The binder covers a largely helical surface of a bacterial phosphoglycolate phosphatase, where a hydrophobic patch lies between a lysine and a polar, aspartate-rich loop.

Target sequence: MWSYKIMSIDKARAVFFDWDGTLVDSFGFLHAAHNHVRGKLDLEPFSLEIFSTYFGQPREKLYTLLYGDRQAEARLFFERFVLDNHKDDLKPFECAKEILEWFKDQNIICGVVTNKKGDLVRAEIAHYGWDHLIDVVVGAGEAGEDKPSAKPLLKAIMDADLSDQHIEHIWFVGDTDNDLLCADAVGAKAILIVDHGKYTTLSAEHKVEKHFEDCKSFYDFLLQSAPNSLKAINE

The starting design is a helical minibinder of 81 residues: MTRRFRMLMRMTMEELKEALADLMDTLKVLNEMLDEGDPDAKRLIKDNYQAQIDVLDVYEGQEYDMMPDEERRARRRRGWW

Co-folded model of the target and the binder:
């Protein structure tokens, strides 16, 4: 009975992750990207604090608020900045790599399901040297629809050939309501990695199986829950 | 066009939502078959996932077709950031 709760993570056979805001620290990069665009358009830069009031808005609303009728031009400058800088300037969160390595060492399939352009994510994965850690990627539009639709996660499950796994043994790790809604639409278990304030807001409206403040606390949890195979290797 | 897709195209959006719910309930039964070692479970689960995708494709197509033009334009420009 006691081991049931600990054994839930031990029963995970596949874990799918969001990318930006979950494994990759995108906030500062996106702030820099938008301030680059604002400079190109002769607009005043935003502080981090002001930018944070927009972060998490649907992209269309964000571009309307920031750029108005110049949003088409802004998108071109933004895309150029991202292409030129995303590999060098966009960094993983602390312990993100170690989380992926932990799951790989347990023979647990890992994938990425993201509303980001797949070409960008795949280039970032290769740049970080993580190709051996991530078994499948589903990027924006690649399933015909994006999160919160079930389709990108269903595509990832089918691409990873997980029909021989119980759906409750498939977990989704994310940081927004889109991730929680996507997981629920499929019947997969949701893990939320966000600060306490965001957790309080999101868990009031959505099912959350487990919550962690950051990647480091998630990794610490995995180490304390280590399966027999990992313990045997270290012993 | 598959026979399933043609059938779904004739359904209302409410009927499609009911079909999706039924597929998710069926998946629970299929997972039980998997736990029992049924040799057909894997194939049936794959078909269930594909059927869910097919239902969602038709539903989202109908939903898109009913959107006001401004919302439709906004959705076409949706992005990842």
């Amino acid at each position: 009975m006691w081991s049931y709760k600990i054994m839930s993570i031990d029963k995970a056979r596949a874990v799918f992750f969001d990318w930006d805001g979950t494994l990759v620290d995108s906030f500062g990069f996106l702030h820099a990207a938008h301030n680059h665009v604002r400079g190109k358009l002769d607009l005043e830069p935003f502080s981090l604090e002001i930018f944070s009031t927009y972060f998490g808005q649907p992209r269309e609303k964000l571009y309307t608020l920031l750029y108005g009728d110049r949003q088409a031009e802004a998108r071109l400058f933004f895309e150029r900045f991202v292409l030129d800088n995303h590999k060098d300037d966009l960094k993983p969160f602390e312990c993100a790599k170690e989380i992926l390595e932990w799951f790989k060492d347990q023979n647990i399939i890992c994938g990425v399901v993201t509303n980001k352009k797949g070409d960008l994510v795949r280039a970032e994965i290769a740049h970080y040297g993580w190709d051996h850690l991530i078994d499948v990627v589903v990027g924006a539009g690649e399933a015909g629809e994006d999160k919160p639709s079930a389709k990108p996660l269903l595509k990832a499950i089918m691409d990873a050939d997980l029909s021989d796994q119980h759906i409750e043994h498939i977990w989704f790790v994310g940081d927004t309501d889109n991730d929680l809604l996507c997981a629920d639409a499929v019947g997969a278990k949701a893990i939320l990695i966000v600060d306490h304030g965001k957790y309080t807001t999101l868990s009031a409206e959505h099912k959350v199986e487990k919550h962690f403040e950051d990647c480091k606390s998630f990794y610490d949890f995995l180490l304390q829950s280590a399966p027999n195979s990992l313990k045997a290797i270290n012993e | 066009m598959t026979r399933r897709f043609r059938m779904l195209m004739r359904m209302t959006m409410e009927e499609l939502k009911e079909a999706l719910a039924d597929l998710m309930d069926t998946l629970k039964v299929l997972n039980e078959m998997l736990d029992e070692g049924d040799p057909d479970a894997k194939r049936l689960i794959k078909d269930n996932y594909q059927a869910q995708i097919d239902v969602l494709d038709v539903y989202e197509g109908q939903e898109y077709d009913m959107m006001p033009d401004e919302e439709r334009r906004a959705r076409r420009r949706r992005g990842w950031w």

All structures and binding changes here are computed predictions, not experimental observations. Each trial makes one swap in the parent sequence, the best binder so far.

## Trial 1: Leu34

How would swapping leucine 34 to lysine change the interaction with the target?

Result: It is predicted to weaken it greatly. Leu34, in the binder's second helix, rests against target Asp164 and Gln165, whereas the lysine variant has no reliable bound position. Nonpolar packing seems to matter more here than a possible charge pair. The parent sequence stays.

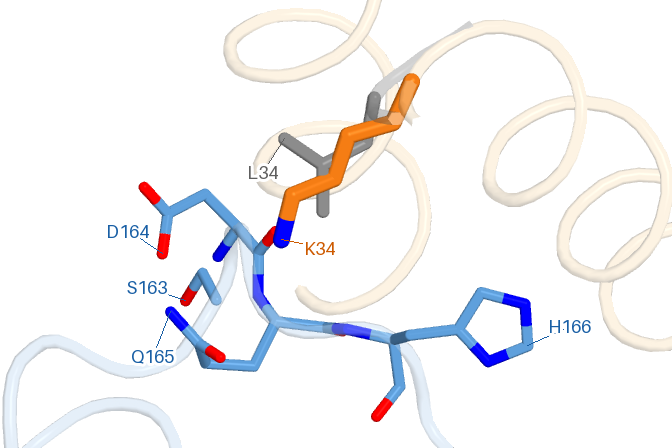
Leucine 34 (gray) to lysine (orange), with target Ser163, Asp164, Gln165 and His166 in blue. These views use one predicted model apiece and draw its polar contacts as dashes; the discussion ignores those that don't recur across predictions.

## Trial 2: Lys46

What happens to binding if we change lysine 46 to tyrosine?

Result: Predicted binding gets much weaker. Lys46, in the binder's third helix, forms a salt bridge with target Asp161 and touches Ser163. The variant cannot be placed with confidence, perhaps because a bulky neutral ring suits this acidic loop poorly. The swap is dropped.

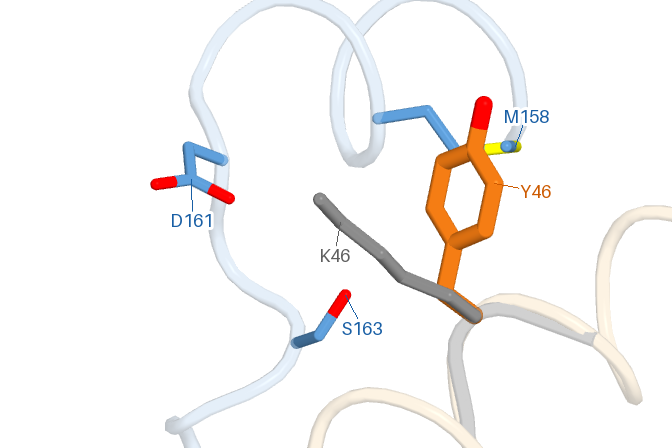
Lysine 46 to tyrosine, overlaid on the parent's pose beside target Met158, Asp161 and Ser163.

## Trial 3: Lys42

Does swapping lysine 42 to histidine raise, lower or preserve binding?

Result: It sharply lowers predicted binding. Lys42, in the binder's third helix, also pairs with target Asp161 and lies against Ser163. Histidine, shorter and mostly uncharged, probably cannot sustain that bridge, and no dependable complex emerges. Lysine stays.

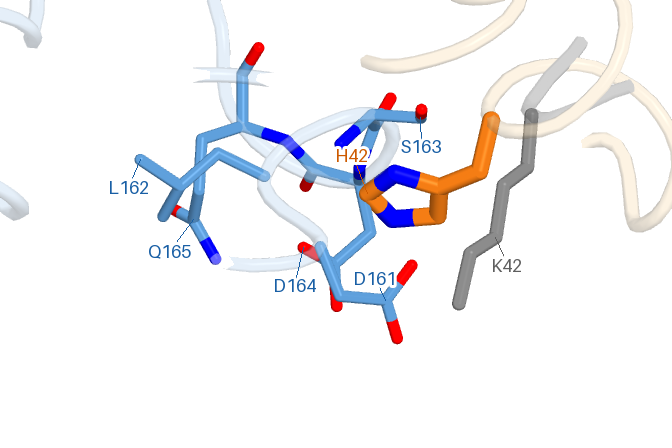
Lysine 42 to histidine, overlaid on the parent's pose beside target Asp161, Ser163 and Asp164.

## Trial 4: Ala74

Which better describes the alanine 74 to arginine variant: a stronger binder than the parent sequence, or a weaker one?

Result: Neither; it is predicted to bind about equally. Ala74, in the binder's fourth helix, touches target Glu60. Arginine finds no lasting partner despite that nearby acid, and binder Trp81 loses contact with target Phe78. These contacts appear to count for little. The swap is not kept.

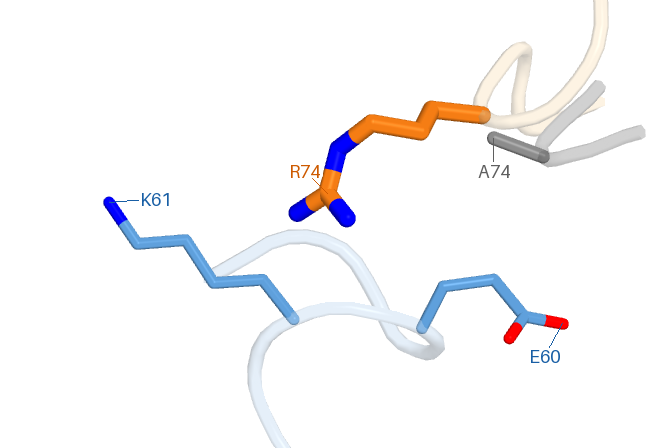
Alanine 74 to arginine, with target Glu60 and Lys61.

## Trial 5: Gln50

Where does glutamine 50 to valine belong: stronger binder, weaker binder or no change?

Result: Weaker binder, by a large predicted margin. Gln50, in the binder's third helix, only grazes target Met158, so its contacts do not explain why the variant lacks a convincing fit. One possibility is that beta-branched valine destabilizes the helix. Glutamine stays.

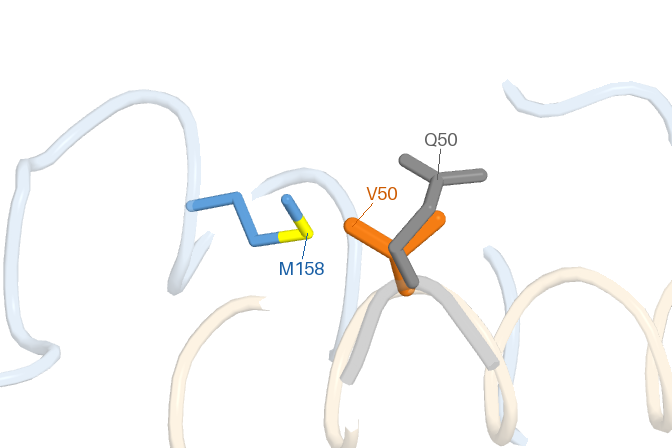
Glutamine 50 to valine, overlaid on the parent's pose beside target Met158.

## Trial 6: Trp80

Is swapping tryptophan 80 to serine bad news for binding?

Result: Neither good nor bad, according to the prediction. Trp80, in the binder's terminal loop, leans on target Phe78, while serine makes no persistent contact. That aromatic packing seems dispensable, but removing it brings no clear gain, so the parent sequence stands.

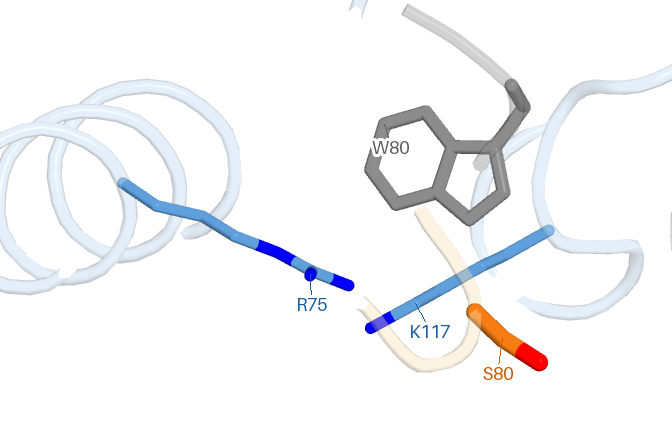
Tryptophan 80 to serine, with the parent overlaid on the variant's pose near target Arg75 and Lys117.

## Trial 7: Glu60

How would swapping the binder's glutamate 60 to histidine change the interaction?

Result: It likely wouldn't change predicted binding. This third-helix glutamate bridges to target Lys151 and hydrogen-bonds to Ser149, but sits against the like-charged Glu145. Histidine keeps the hydrogen bond and touches both charged residues, while binder Lys42 loses contact with target Ser163. Relief from repulsion may offset the lost bridge. The swap is not carried forward.

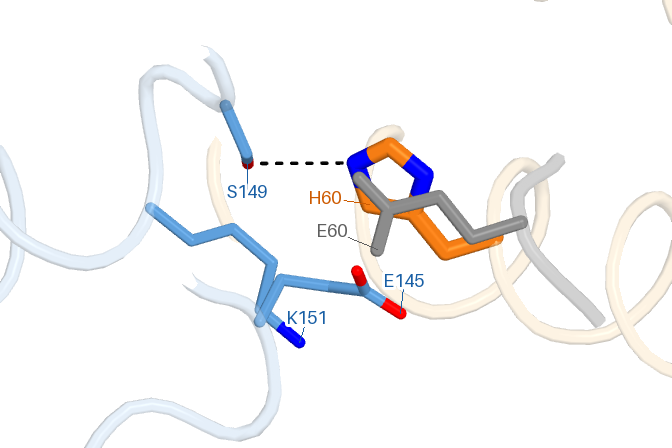
Glutamate 60 to histidine, with target Glu145, Ser149 and Lys151.

## Trial 8: Ile45

What happens to binding if we go with isoleucine 45 to asparagine?

Result: Modelled binding gets far weaker. Ile45, in the binder's third helix, sits against target Ser163; with asparagine, the binder's placement becomes uncertain. A polar amide probably replaces isoleucine's nonpolar bulk poorly, and it also favors helices less. Isoleucine stays.

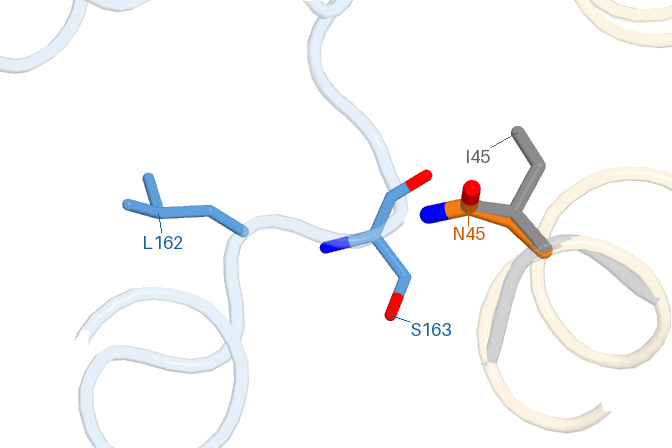
Isoleucine 45 to asparagine, overlaid on the parent's pose beside target Leu162 and Ser163.

## Trial 9: Asp57

Does swapping aspartate 57 to tryptophan raise, lower or preserve binding?

Result: It lowers computed binding greatly. Asp57, in the binder's third helix, forms a salt bridge with target Lys151. Tryptophan removes the charge and adds considerable bulk, either of which could explain why no trustworthy complex appears. The swap is discarded.

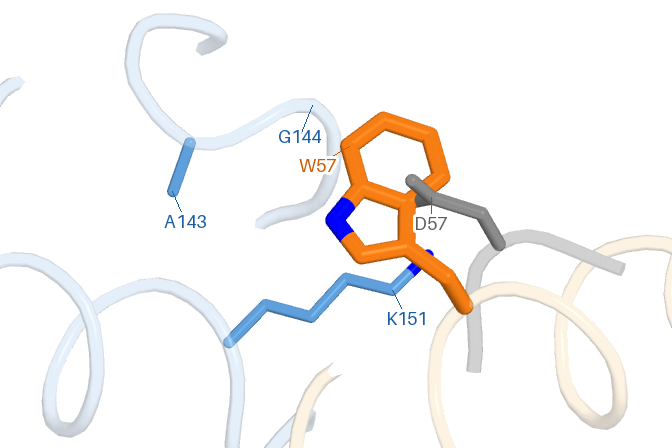
Aspartate 57 to tryptophan, with target Ala143, Gly144 and Lys151.

## Trial 10: Leu56

Is the leucine 56 to aspartate variant a stronger binder than the parent sequence, or a weaker one?

Result: A much weaker one, as modelled. Leu56, in the binder's third helix, lies against target Lys151. Aspartate could in principle pair with that lysine, yet the variant has no well-defined binding position. The site probably needs nonpolar contact with lysine's hydrocarbon stem. Leucine stays.

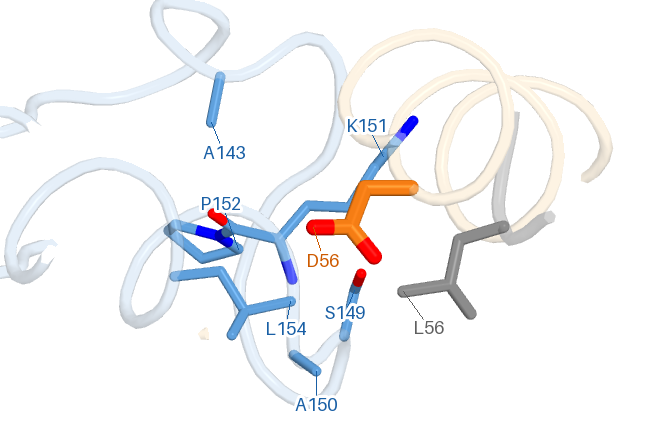
Leucine 56 to aspartate, overlaid on the parent's pose beside target Ala150, Lys151 and Leu154.

## Trial 11: Lys42

Which bin fits lysine 42 to leucine: stronger binder, weaker binder or no change?

Result: Weaker binder, with a large predicted loss. Leucine might mimic the lysine's packing against target Ser163, but it cannot bridge to Asp161, and the bound arrangement is unresolved. Together with the histidine trial, this suggests a need for positive charge and reach. The parent sequence stands.

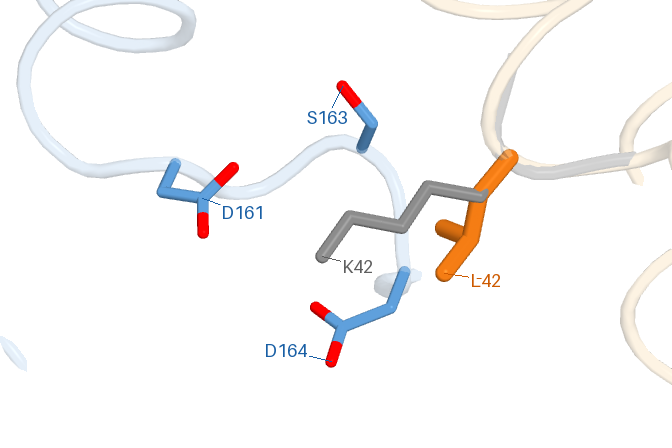
Lysine 42 to leucine, overlaid on the parent's pose beside target Asp161, Ser163 and Asp164.

## Trial 12: Ile45

Is swapping isoleucine 45 to methionine bad news for binding?

Result: Yes, predicted binding falls, though less than with asparagine. Isoleucine's contact with target Ser163 again gives way to an uncertain fit. Methionine's hydrophobicity may soften the loss, but its flexible chain apparently cannot replace a compact, branched one. The swap is dropped.

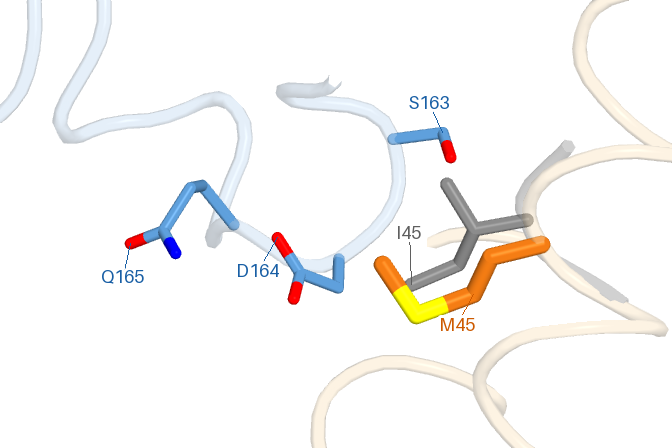
Isoleucine 45 to methionine, with target Ser163, Asp164 and Gln165.

## Trial 13: Asp35

How would swapping aspartate 35 to glutamine change the interaction?

Result: It is expected to weaken it severely. Asp35, in the binder's second helix, only brushes target His166, too little to explain why the variant cannot be reliably positioned. Its charge or short length may matter near that histidine. Aspartate stays.

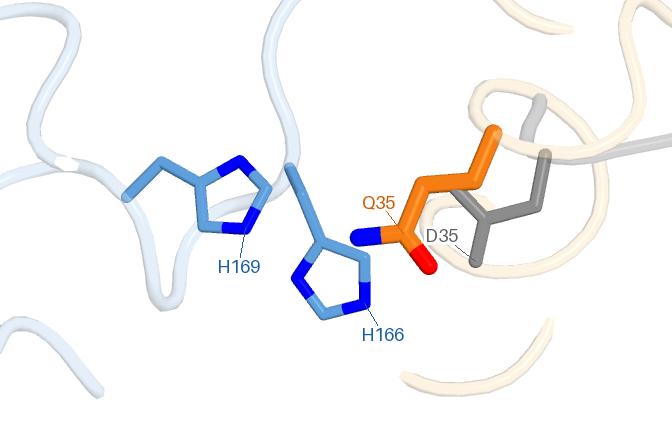
Aspartate 35 to glutamine, overlaid on the parent's pose beside target His166 and His169.

## Trial 14: Gln52

What happens to binding if we change glutamine 52 to arginine?

Result: Predicted binding improves greatly. Gln52, in the binder's third helix, scarcely reaches target Leu154. Arginine lies against Leu154 and Val186 and hydrogen-bonds to the target backbone at Ala185 and Val186. Binder Tyr49 also gains contact with target Ile167.

Target Ala185 and Val186 end a helix, where exposed carbonyls typically welcome a positively charged hydrogen-bond donor. Arginine plausibly supplies one while its long stem covers nonpolar surface. The swap joins the parent sequence.

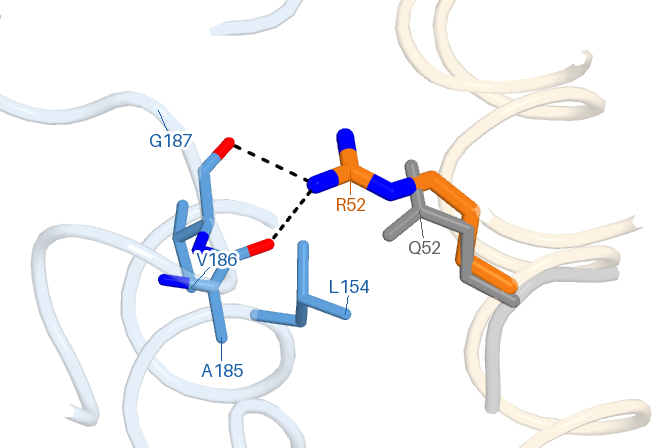
Glutamine 52 to arginine, with target Leu154, Ala185, Val186 and Gly187.

## Trial 15: Asn31

Does swapping asparagine 31 to glutamine raise, lower or preserve binding?

Result: It raises predicted binding over the parent sequence carrying Arg52. Asn31, in the binder's second helix, rests on target His166. Glutamine keeps that contact and adds a hydrogen bond to the backbone of target Ile167, although binder Leu34 loses touch with target Gln165. One extra methylene probably brings the amide within reach. The swap is kept.

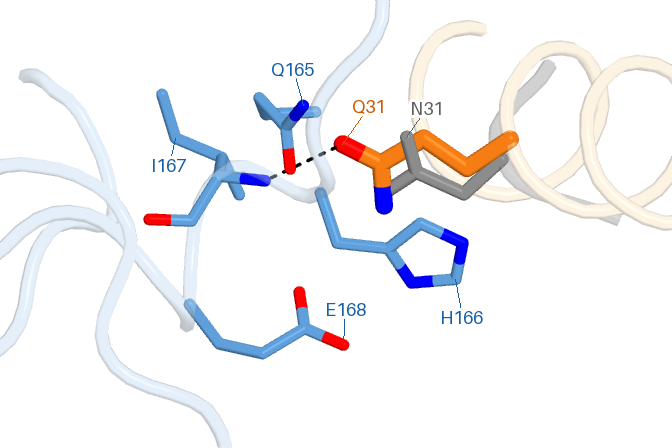
Asparagine 31 to glutamine, with target Gln165, His166, Ile167 and Glu168.

## The design and its target

The best design combines glutamine 52 to arginine with asparagine 31 to glutamine. It has a confidently modelled interface and is predicted to bind far better than the starting design.

Final sequence: MTRRFRMLMRMTMEELKEALADLMDTLKVLQEMLDEGDPDAKRLIKDNYQARIDVLDVYEGQEYDMMPDEERRARRRRGWW

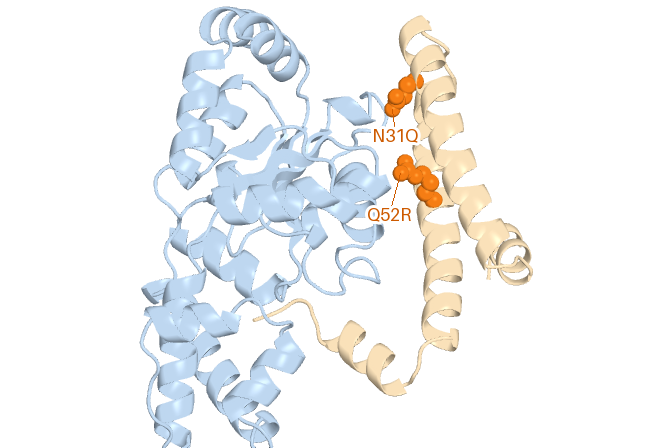
The final complex, with the target pale blue, the binder pale orange and the changed side chains as orange spheres.

The predictions favor an interface carried by the binder's second and third helices, with Arg52 and Gln31 long enough to hydrogen-bond to the target backbone. They also favor complementary charges: binder Lys42 with target Asp161, and binder Asp57 with target Lys151. Binder Asp35, which hydrogen-bonds to target His166 in the final complex, is worth keeping. So are binder Gln50 and Lys46, although neither makes a steady contact there.

Nonpolar side chains are preferred at binder positions 34, 45 and 56, with isoleucine the best of those tried at 45. Binder Leu27, Tyr49 and Ile53 cover the hydrophobic patch but remain untested. Positions 60, 74 and 80 each tolerate the one swap tried, without benefit. The predictions argue against neutralizing the binder's charges at 35, 42, 46 or 57, and against putting polar or charged groups at its nonpolar packing positions, even when an opposite charge lies nearby on the target.